A binder for this site on 2-oxo-4-hydroxy-4-carboxy-5-ureidoimidazoline decarboxylase must cover a chemically mixed surface. Two helices and the loop between them present histidines, prolines and small aliphatic groups alongside carboxylates and amides. Burying the nonpolar groups is favorable, but polar neighbors that lose their water in the process need new partners.

The target sequence is: MNPVLDHWNALPADQAKAEILPANGSHEWAEQMVSHRPYPNEQTLFEVADHIWYHLDADARQQAFDSHPRIGQRHAAKEATEKSLAWSSQEQTLSDDERLKQELAEANKQYEEKFDRIFIVCATGKTQQQMLEILRQRLNNDDETEFAEAAEQQRQITQLRLRKWLAGN

The starting binder, a 71-residue miniprotein, is: QSERLRHDLFFRMLDQFKKQMKDTPQNRIAFYELFDRHGDELEQLYRENPGLSDRELFRLWIERYGRGEFQ

Structure prediction before any mutation:
Amino acid sequence: MNPVLDHWNALPADQAKAEILPANGSHEWAEQMVSHRPYPNEQTLFEVADHIWYHLDADARQQAFDSHPRIGQRHAAKEATEKSLAWSSQEQTLSDDERLKQELAEANKQYEEKFDRIFIVCATGKTQQQMLEILRQRLNNDDETEFAEAAEQQRQITQLRLRKWLAGN
Amino acid sequence: QSERLRHDLFFRMLDQFKKQMKDTPQNRIAFYELFDRHGDELEQLYRENPGLSDRELFRLWIERYGRGEFQ
């Protein structure tokens, strides 16, 4: 029996919602998770989380997508704006790491322009090069295919976050 | 695919549980545990019995796999 889950099963609904909401970001998902309490074990919680996720409408799913930070954006815009100084002073090639960061930032921009949302990927166990390859492949999807793929990535992220939460993190 | 069917059947059977059974904490837990253990058999019953309503499918599933689990 998981003590975090046992405690959470017993919380008032508003507190229970607030604690689980960060795992997904959709208010409707969090509300439905709370309304299906009690959960007897972790595996049942994980399965109900997936069931609820797959039955949410697009607006509720979009709310979850909007809760994420962008992947690989931390320094790309700053380096792009400073590029004019590099052109005027000296011809230097960017390092492979710097070039990869710029390519990822540009691909993210193209993705957001095409799909009107941020790129959602479960990044655990992936390198930046792998994420760039995935992003470029997904840029070729139509709107419906890509919405479904973003939803699958969000499902995986939710599962990882629930595992961390139940482990006491 | 089969993941979509399994997710769909979960909510359809939960709806039937709410309609046909007392929704106590004990019975709700028993429903979740039954679905965890016998969800594959539920999918098979669904596929083998295309003429059954959700009500009839739930009763058949409970009769075969859920005897003594509720109340």

All structures and changes in binding described here come from computation, not from experiment.

At the outset, the binder's first helix sets His7, Phe10 and Phe11 around target His51, with Leu14 against target His36. Its second helix lays Pro25 and Ile29 on the target loop and Tyr32 against target Thr44 and Val48. Each design is made from, and compared with, the best one so far, called the parent sequence.

The first design combines F10V and F35M. Binder Phe10 rests on target His51, which Phe35, in the second helix, only grazes. Predicted affinity is lower, and no reliable bound arrangement emerges. Losing aromatic surface near the imidazole may be responsible, although the two replacements cannot be judged separately.

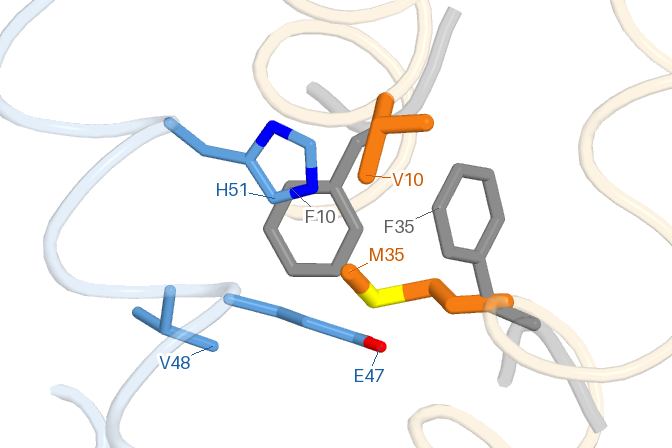
F10V and F35M are shown near target Glu47, Val48 and His51, with old side chains gray, new ones orange and target residues blue. Dashes in these pictures mark polar contacts in a single prediction; only those that persist from model to model count as bonds in the text.

F11E puts a carboxylate in place of the binder ring that lies against target His51, Ile52 and His55. Computed binding goes down, and the binder's placement becomes uncertain. A charged group is probably costly to bury against the hydrocarbon of Ile52.

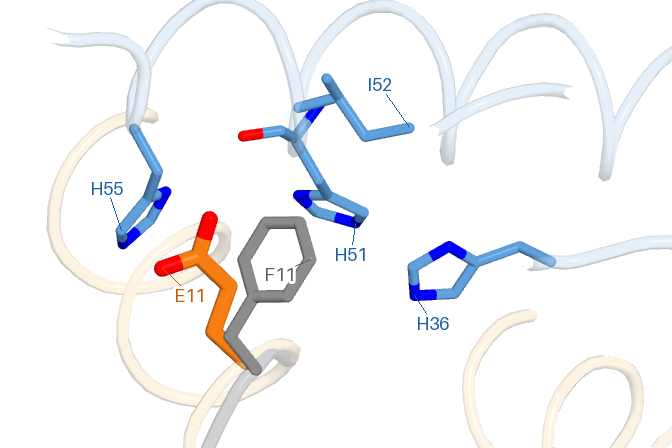
F11E is overlaid on the parent's pose beside target His36, His51, Ile52 and His55.

The next design makes two replacements in the second helix, D36H and Y46H. Binder Asp36 sits close to the like charge of target Glu47, while Tyr46 has no lasting contact with the target. Predicted binding is greatly improved, and this design becomes the parent sequence. The binder's new His36 packs against target Gln43 and Glu47 and hydrogen-bonds to the latter, whereas its His46 finds no steady partner. Exchanging a repulsion for a hydrogen bond is the likely explanation, though neither replacement is tested alone.

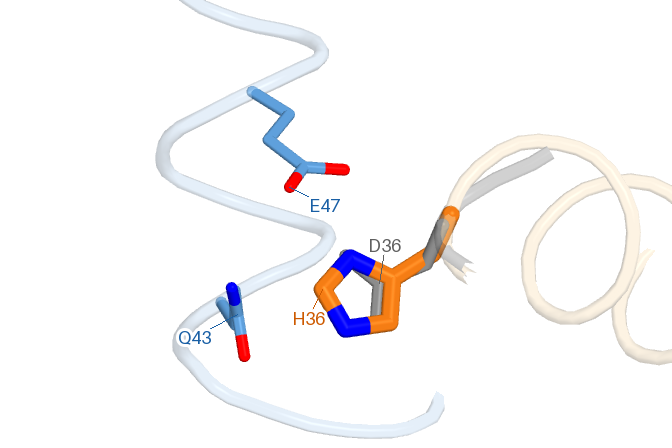
D36H is shown with target Gln43 and Glu47.

E33D removes one methylene from a second-helix glutamate that brushes target Pro40. The replacement is predicted to be deleterious. Aspartate makes no persistent contact with the target, and since the charge is conserved, its shorter reach or weaker preference for helices may be the cause.

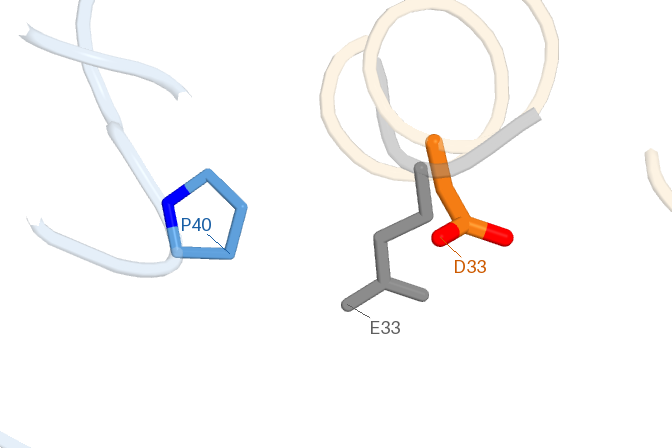
E33D is shown beside target Pro40.

In F35S, a small hydroxyl-bearing side chain replaces the binder ring at the fringe of target His51. The result is a poorer predicted binder. Serine has no stable target contact, binder Phe10 leaves target Val48, and binder Pro25 and Ile29 leave target Pro38. Binder Arg4 also comes near the like charge of target Arg61. Such scattered effects suggest that Phe35 helps to position the helices.

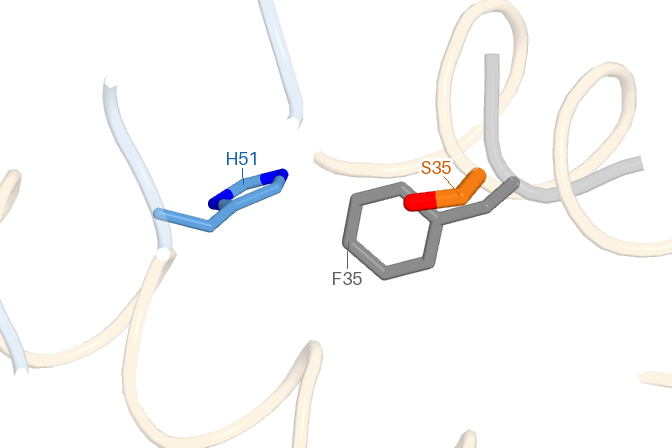
F35S is shown next to target His51.

E3K and L14A both alter the first helix, where in this parent Glu3 lightly touches target Tyr54 and Leu14 just reaches target His36. Predicted affinity is much lower, with no well-defined complex. Contacts so marginal do not explain the size of the loss, which could arise from the charge reversal, the lost nonpolar bulk or both.

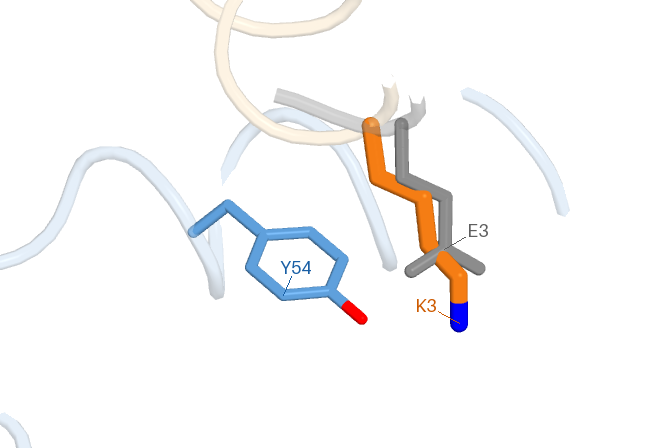
E3K is shown with target Tyr54.

P25Y introduces an aromatic ring early in the second helix, where the binder's proline lies against target Pro38. Predicted binding is reduced. Tyrosine still meets Pro38, so the contacts offer no clear reason; proline's constrained backbone may simply suit this end of the helix.

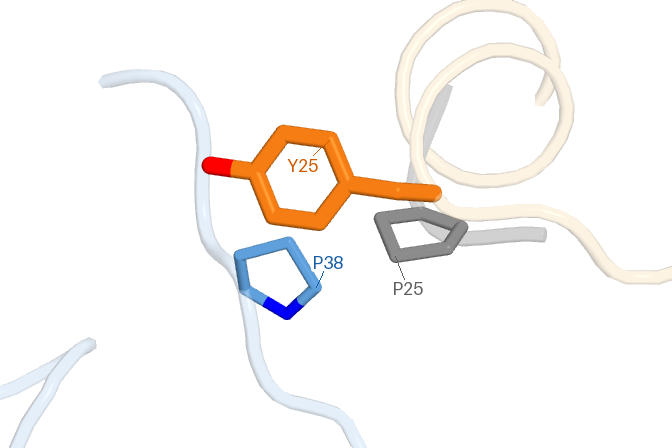
P25Y is shown beside target Pro38.

Another design pairs E33K with F35L, changing binder residues that skim target Pro40 and His51, respectively. Computed binding goes down sharply, and the binder cannot be placed with confidence. Both positions have already proved sensitive on their own, so either replacement could contribute.

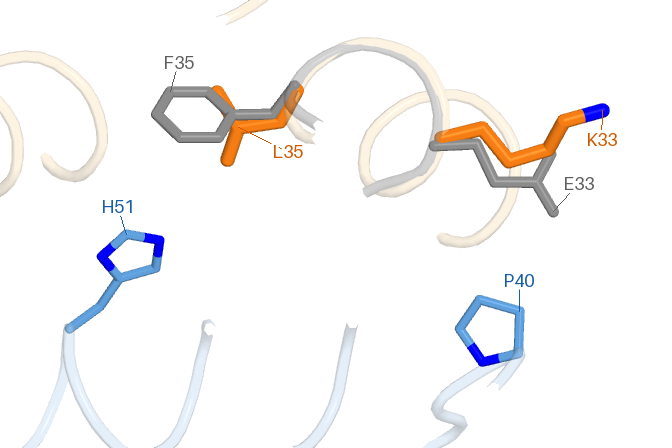
E33K and F35L are superimposed on the parent's pose near target Pro40 and His51.

F11S and Y32T exchange an aromatic residue in each helix for a small polar one. Binder Phe11 covers target His51, Ile52 and His55, while Tyr32 leans on target Thr44 and hydrogen-bonds to the backbone of target His36. This design is a far poorer predicted binder and has no convincing binding mode. Serine and threonine presumably bury too little surface to stand in for the rings.

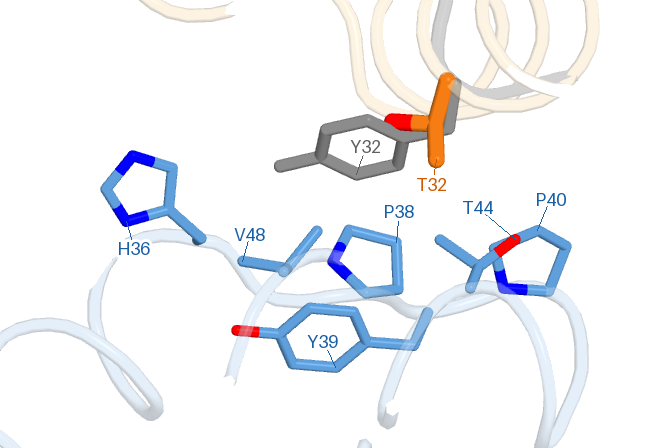
Y32T is laid onto the parent's pose among target His36, Pro40, Thr44 and Val48.

Y32N and H36S shorten two side chains of the second helix: the tyrosine that spans target His36 and Thr44, and the histidine that engages target Gln43 and Glu47. Together they are predicted to be strongly deleterious. No dependable structure of the complex results. Both new residues can form hydrogen bonds, but they may fall short of the former partners.

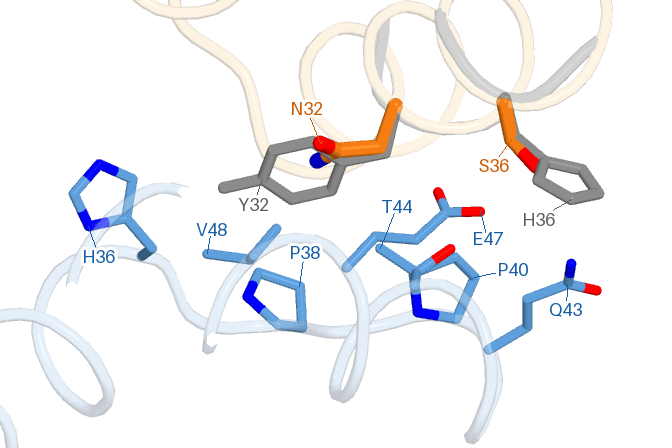
Y32N and H36S are overlaid on the parent's pose near target His36, Gln43, Thr44 and Glu47.

H7Q is next combined with Y32K. Binder His7 lies against target Asp50, His51 and Tyr54 and hydrogen-bonds to His51; Tyr32 contacts target Thr44 and the backbone of target His36. Predicted binding is greatly reduced, and the bound orientation is unresolved. Flexible chains may be poor substitutes for flat, rigid rings here, though the share of each replacement is unknown.

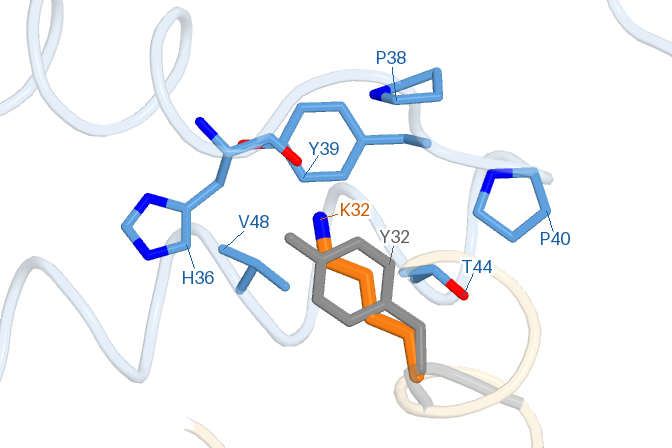
Y32K is placed on the parent's pose beside target His36, Pro40, Thr44 and Val48.

R28E reverses the charge of a second-helix arginine at the edge of target Ser35 and His36, while Y32W enlarges the ring on target Thr44. Predicted affinity is far lower, and the binder finds no clear seat. Tryptophan lacks the tyrosine hydroxyl and might crowd the site, but the new carboxylate could equally be at fault.

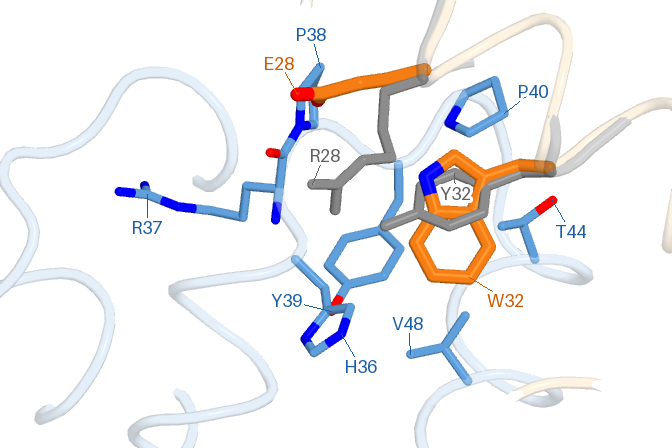
Y32W and R28E are superimposed on the parent's pose along target His36 to Pro40, Thr44 and Val48.

F11L and L14F swap two side chains of the first helix, moving the ring from its place on target His51, Ile52 and His55 to a position that scarcely reaches target His36. Computed binding goes down. Leu11 keeps the same neighbors, Phe14 settles against target His36, and binder Arg28 gains a hydrogen bond to the backbone of target Arg37. However, binder Ile29 loses its packing with target Pro38, as does binder His36 with target Gln43 and Glu47. These losses, or the smaller side chain at position 11, may outweigh the gains.

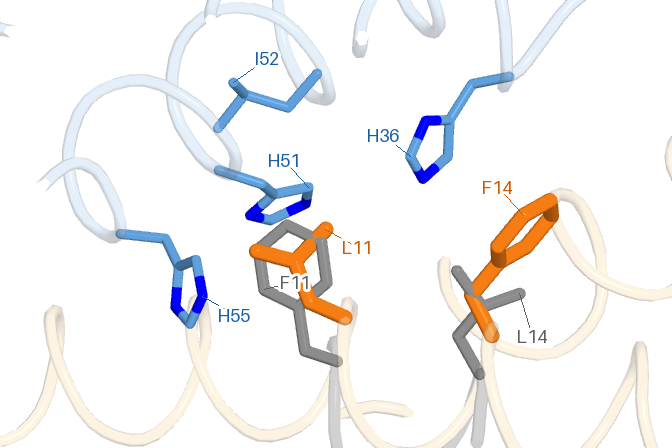
F11L and L14F are shown with target His36, His51, Ile52 and His55.

I29A trims the branched second-helix residue that lies across target Pro38 and Pro40. Predicted affinity is higher, and the replacement joins D36H and Y46H in the parent sequence. Alanine retains the contact with Pro40 alone, while binder Phe35 now presses on target His51. A methyl group may let the helix sit more comfortably against the loop, and alanine's preference for helices could also help.

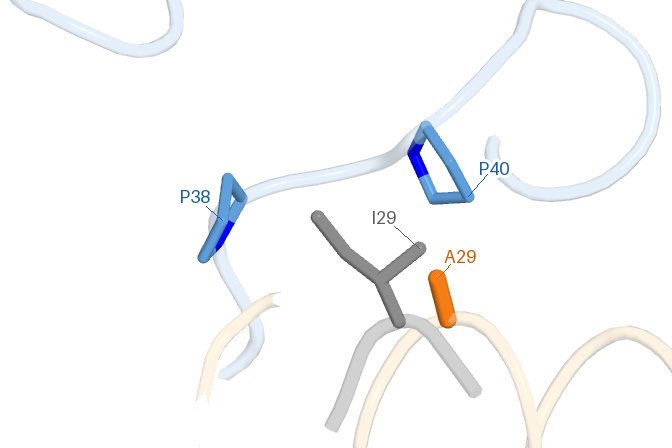
I29A is shown beside target Pro38 and Pro40.

L14Y and Y32L put a tyrosine into the first helix and take one from the second. In the parent, Leu14 only grazes target His36, while Tyr32 hydrogen-bonds to that residue's backbone and contacts target Pro40, Thr44 and Val48. The design is a much better predicted binder, and both replacements are carried forward. Tyr14 lies against target His36, and Leu32 fits against target Tyr39, Pro40 and Thr44. Binder Phe10 also reaches target His36, and new hydrogen bonds link binder Arg28 to the backbone of target Arg37 and binder Glu33 to target Asn41.

The tyrosine hydrogen bond from position 32 is therefore dispensable in this setting. Leucine may offer a compact nonpolar shape that threonine, asparagine, lysine and tryptophan do not, but each of these, leucine included, comes with a second replacement.

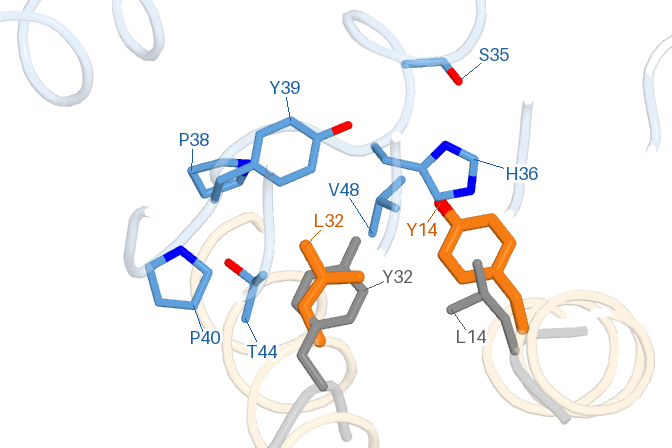
Y32L and L14Y are shown among target His36, Tyr39, Pro40 and Thr44.

F10T and E33Y change the binder ring that now touches target His36, Val48 and His51 and the glutamate bonded to target Asn41. Computed binding goes down steeply, leaving no trustworthy model of the complex. Lost aromatic packing and a lost hydrogen bond are both plausible causes.

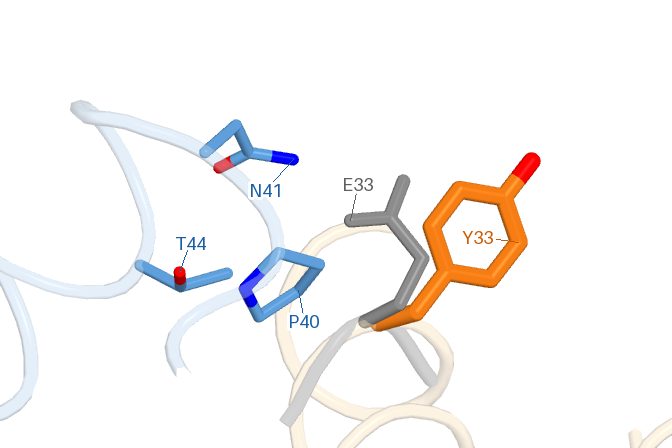
E33Y is overlaid on the parent's pose near target Pro40, Asn41 and Thr44.

F11L is now made alone, replacing the ring on target His51, Ile52 and His55 with a branched aliphatic group. It is predicted to be highly deleterious, and the binder's position is left in doubt. Nonpolar character alone appears insufficient here, which suggests that Leu11 also burdens the earlier swap with position 14.

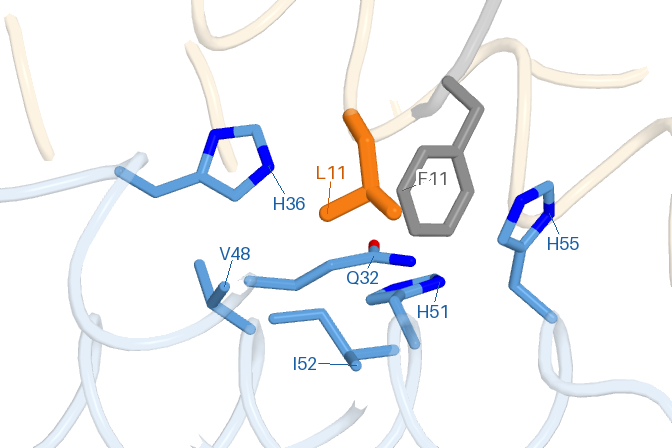
F11L is shown with target Val48, His51, Ile52 and His55.

R6K and F11M alter a first-helix arginine that brushes target His51 and, again, the ring covering target His51, Ile52 and His55. Predicted affinity is much lower. Lysine keeps the same glancing contact, but methionine packs only against His55. The lost coverage of His51 and Ile52 is the likelier cause, in keeping with the other replacements of Phe11, although an effect of R6K is not excluded.

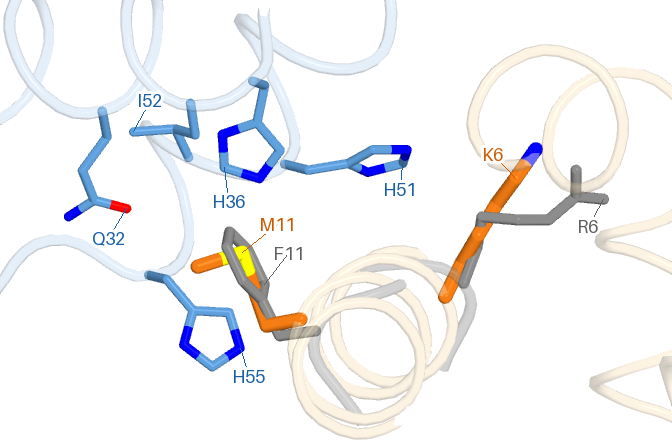
F11M and R6K are shown near target His51, Ile52 and His55.

H36R places a positive charge where the binder's histidine lies against target Gln43, Thr44 and Glu47 and hydrogen-bonds to Glu47. Predicted binding is severely reduced. Arginine still touches Gln43 and Glu47 but loses both the hydrogen bond and the contact with Thr44. The size and geometry of the imidazole seem to matter more than a charge opposite to the glutamate's.

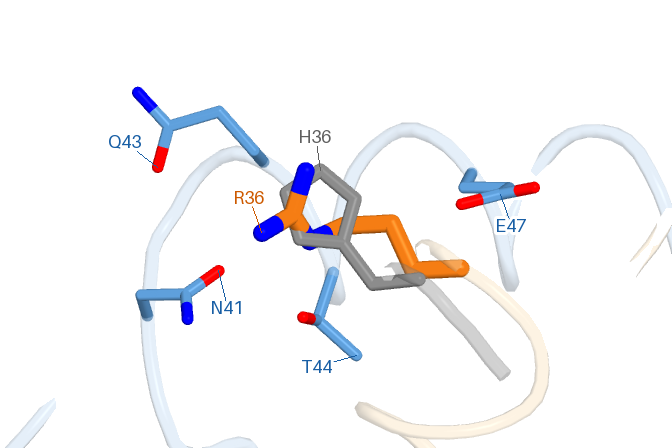
H36R is shown with target Asn41, Gln43, Thr44 and Glu47.

The best design overall carries L14Y, I29A, Y32L, D36H and Y46H. It is a far better predicted binder than the starting sequence, and its interface is modelled with confidence.

Its sequence is: QSERLRHDLFFRMYDQFKKQMKDTPQNRAAFLELFHRHGDELEQLHRENPGLSDRELFRLWIERYGRGEFQ

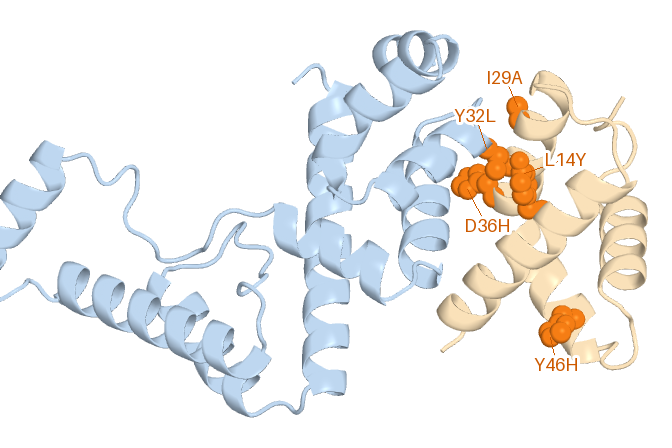
The whole final complex is shown with the target pale blue, the binder pale orange and the side chains that differ from the start as orange spheres.

On the binder's first helix, the predictions favor a row of rings facing the target's histidines. Phe11, over target His51, Ile52 and His55, has the clearest support, since neither glutamate nor leucine can replace it. His7 hydrogen-bonds to target His51, Phe10 spans target His36, Val48 and His51, and Tyr14 covers target His36, although the evidence for these comes from paired replacements. At the rim, binder Arg4 rests on target Tyr54 and binder Asp8 hydrogen-bonds to target His55; neither is varied.

On the second helix, they favor compact nonpolar residues along the target loop: Pro25 on target Pro38, Ala29 on target Pro40, and Leu32 against target Tyr39, Pro40 and Thr44, with Tyr14 as its companion change. Phe35 adds a ring at target His51. Hydrogen bonds surround this packing, from binder Arg28 to the backbone of target Arg37, from Glu33 to target Asn41, and from binder His36 to target Glu47. The predictions argue against shrinking the binder's rings at positions 10, 11 and 35, putting bulky groups at 25 or 29, and shortening Glu33. Opposite target Glu47 they prefer histidine to either a repelling carboxylate or a long arginine.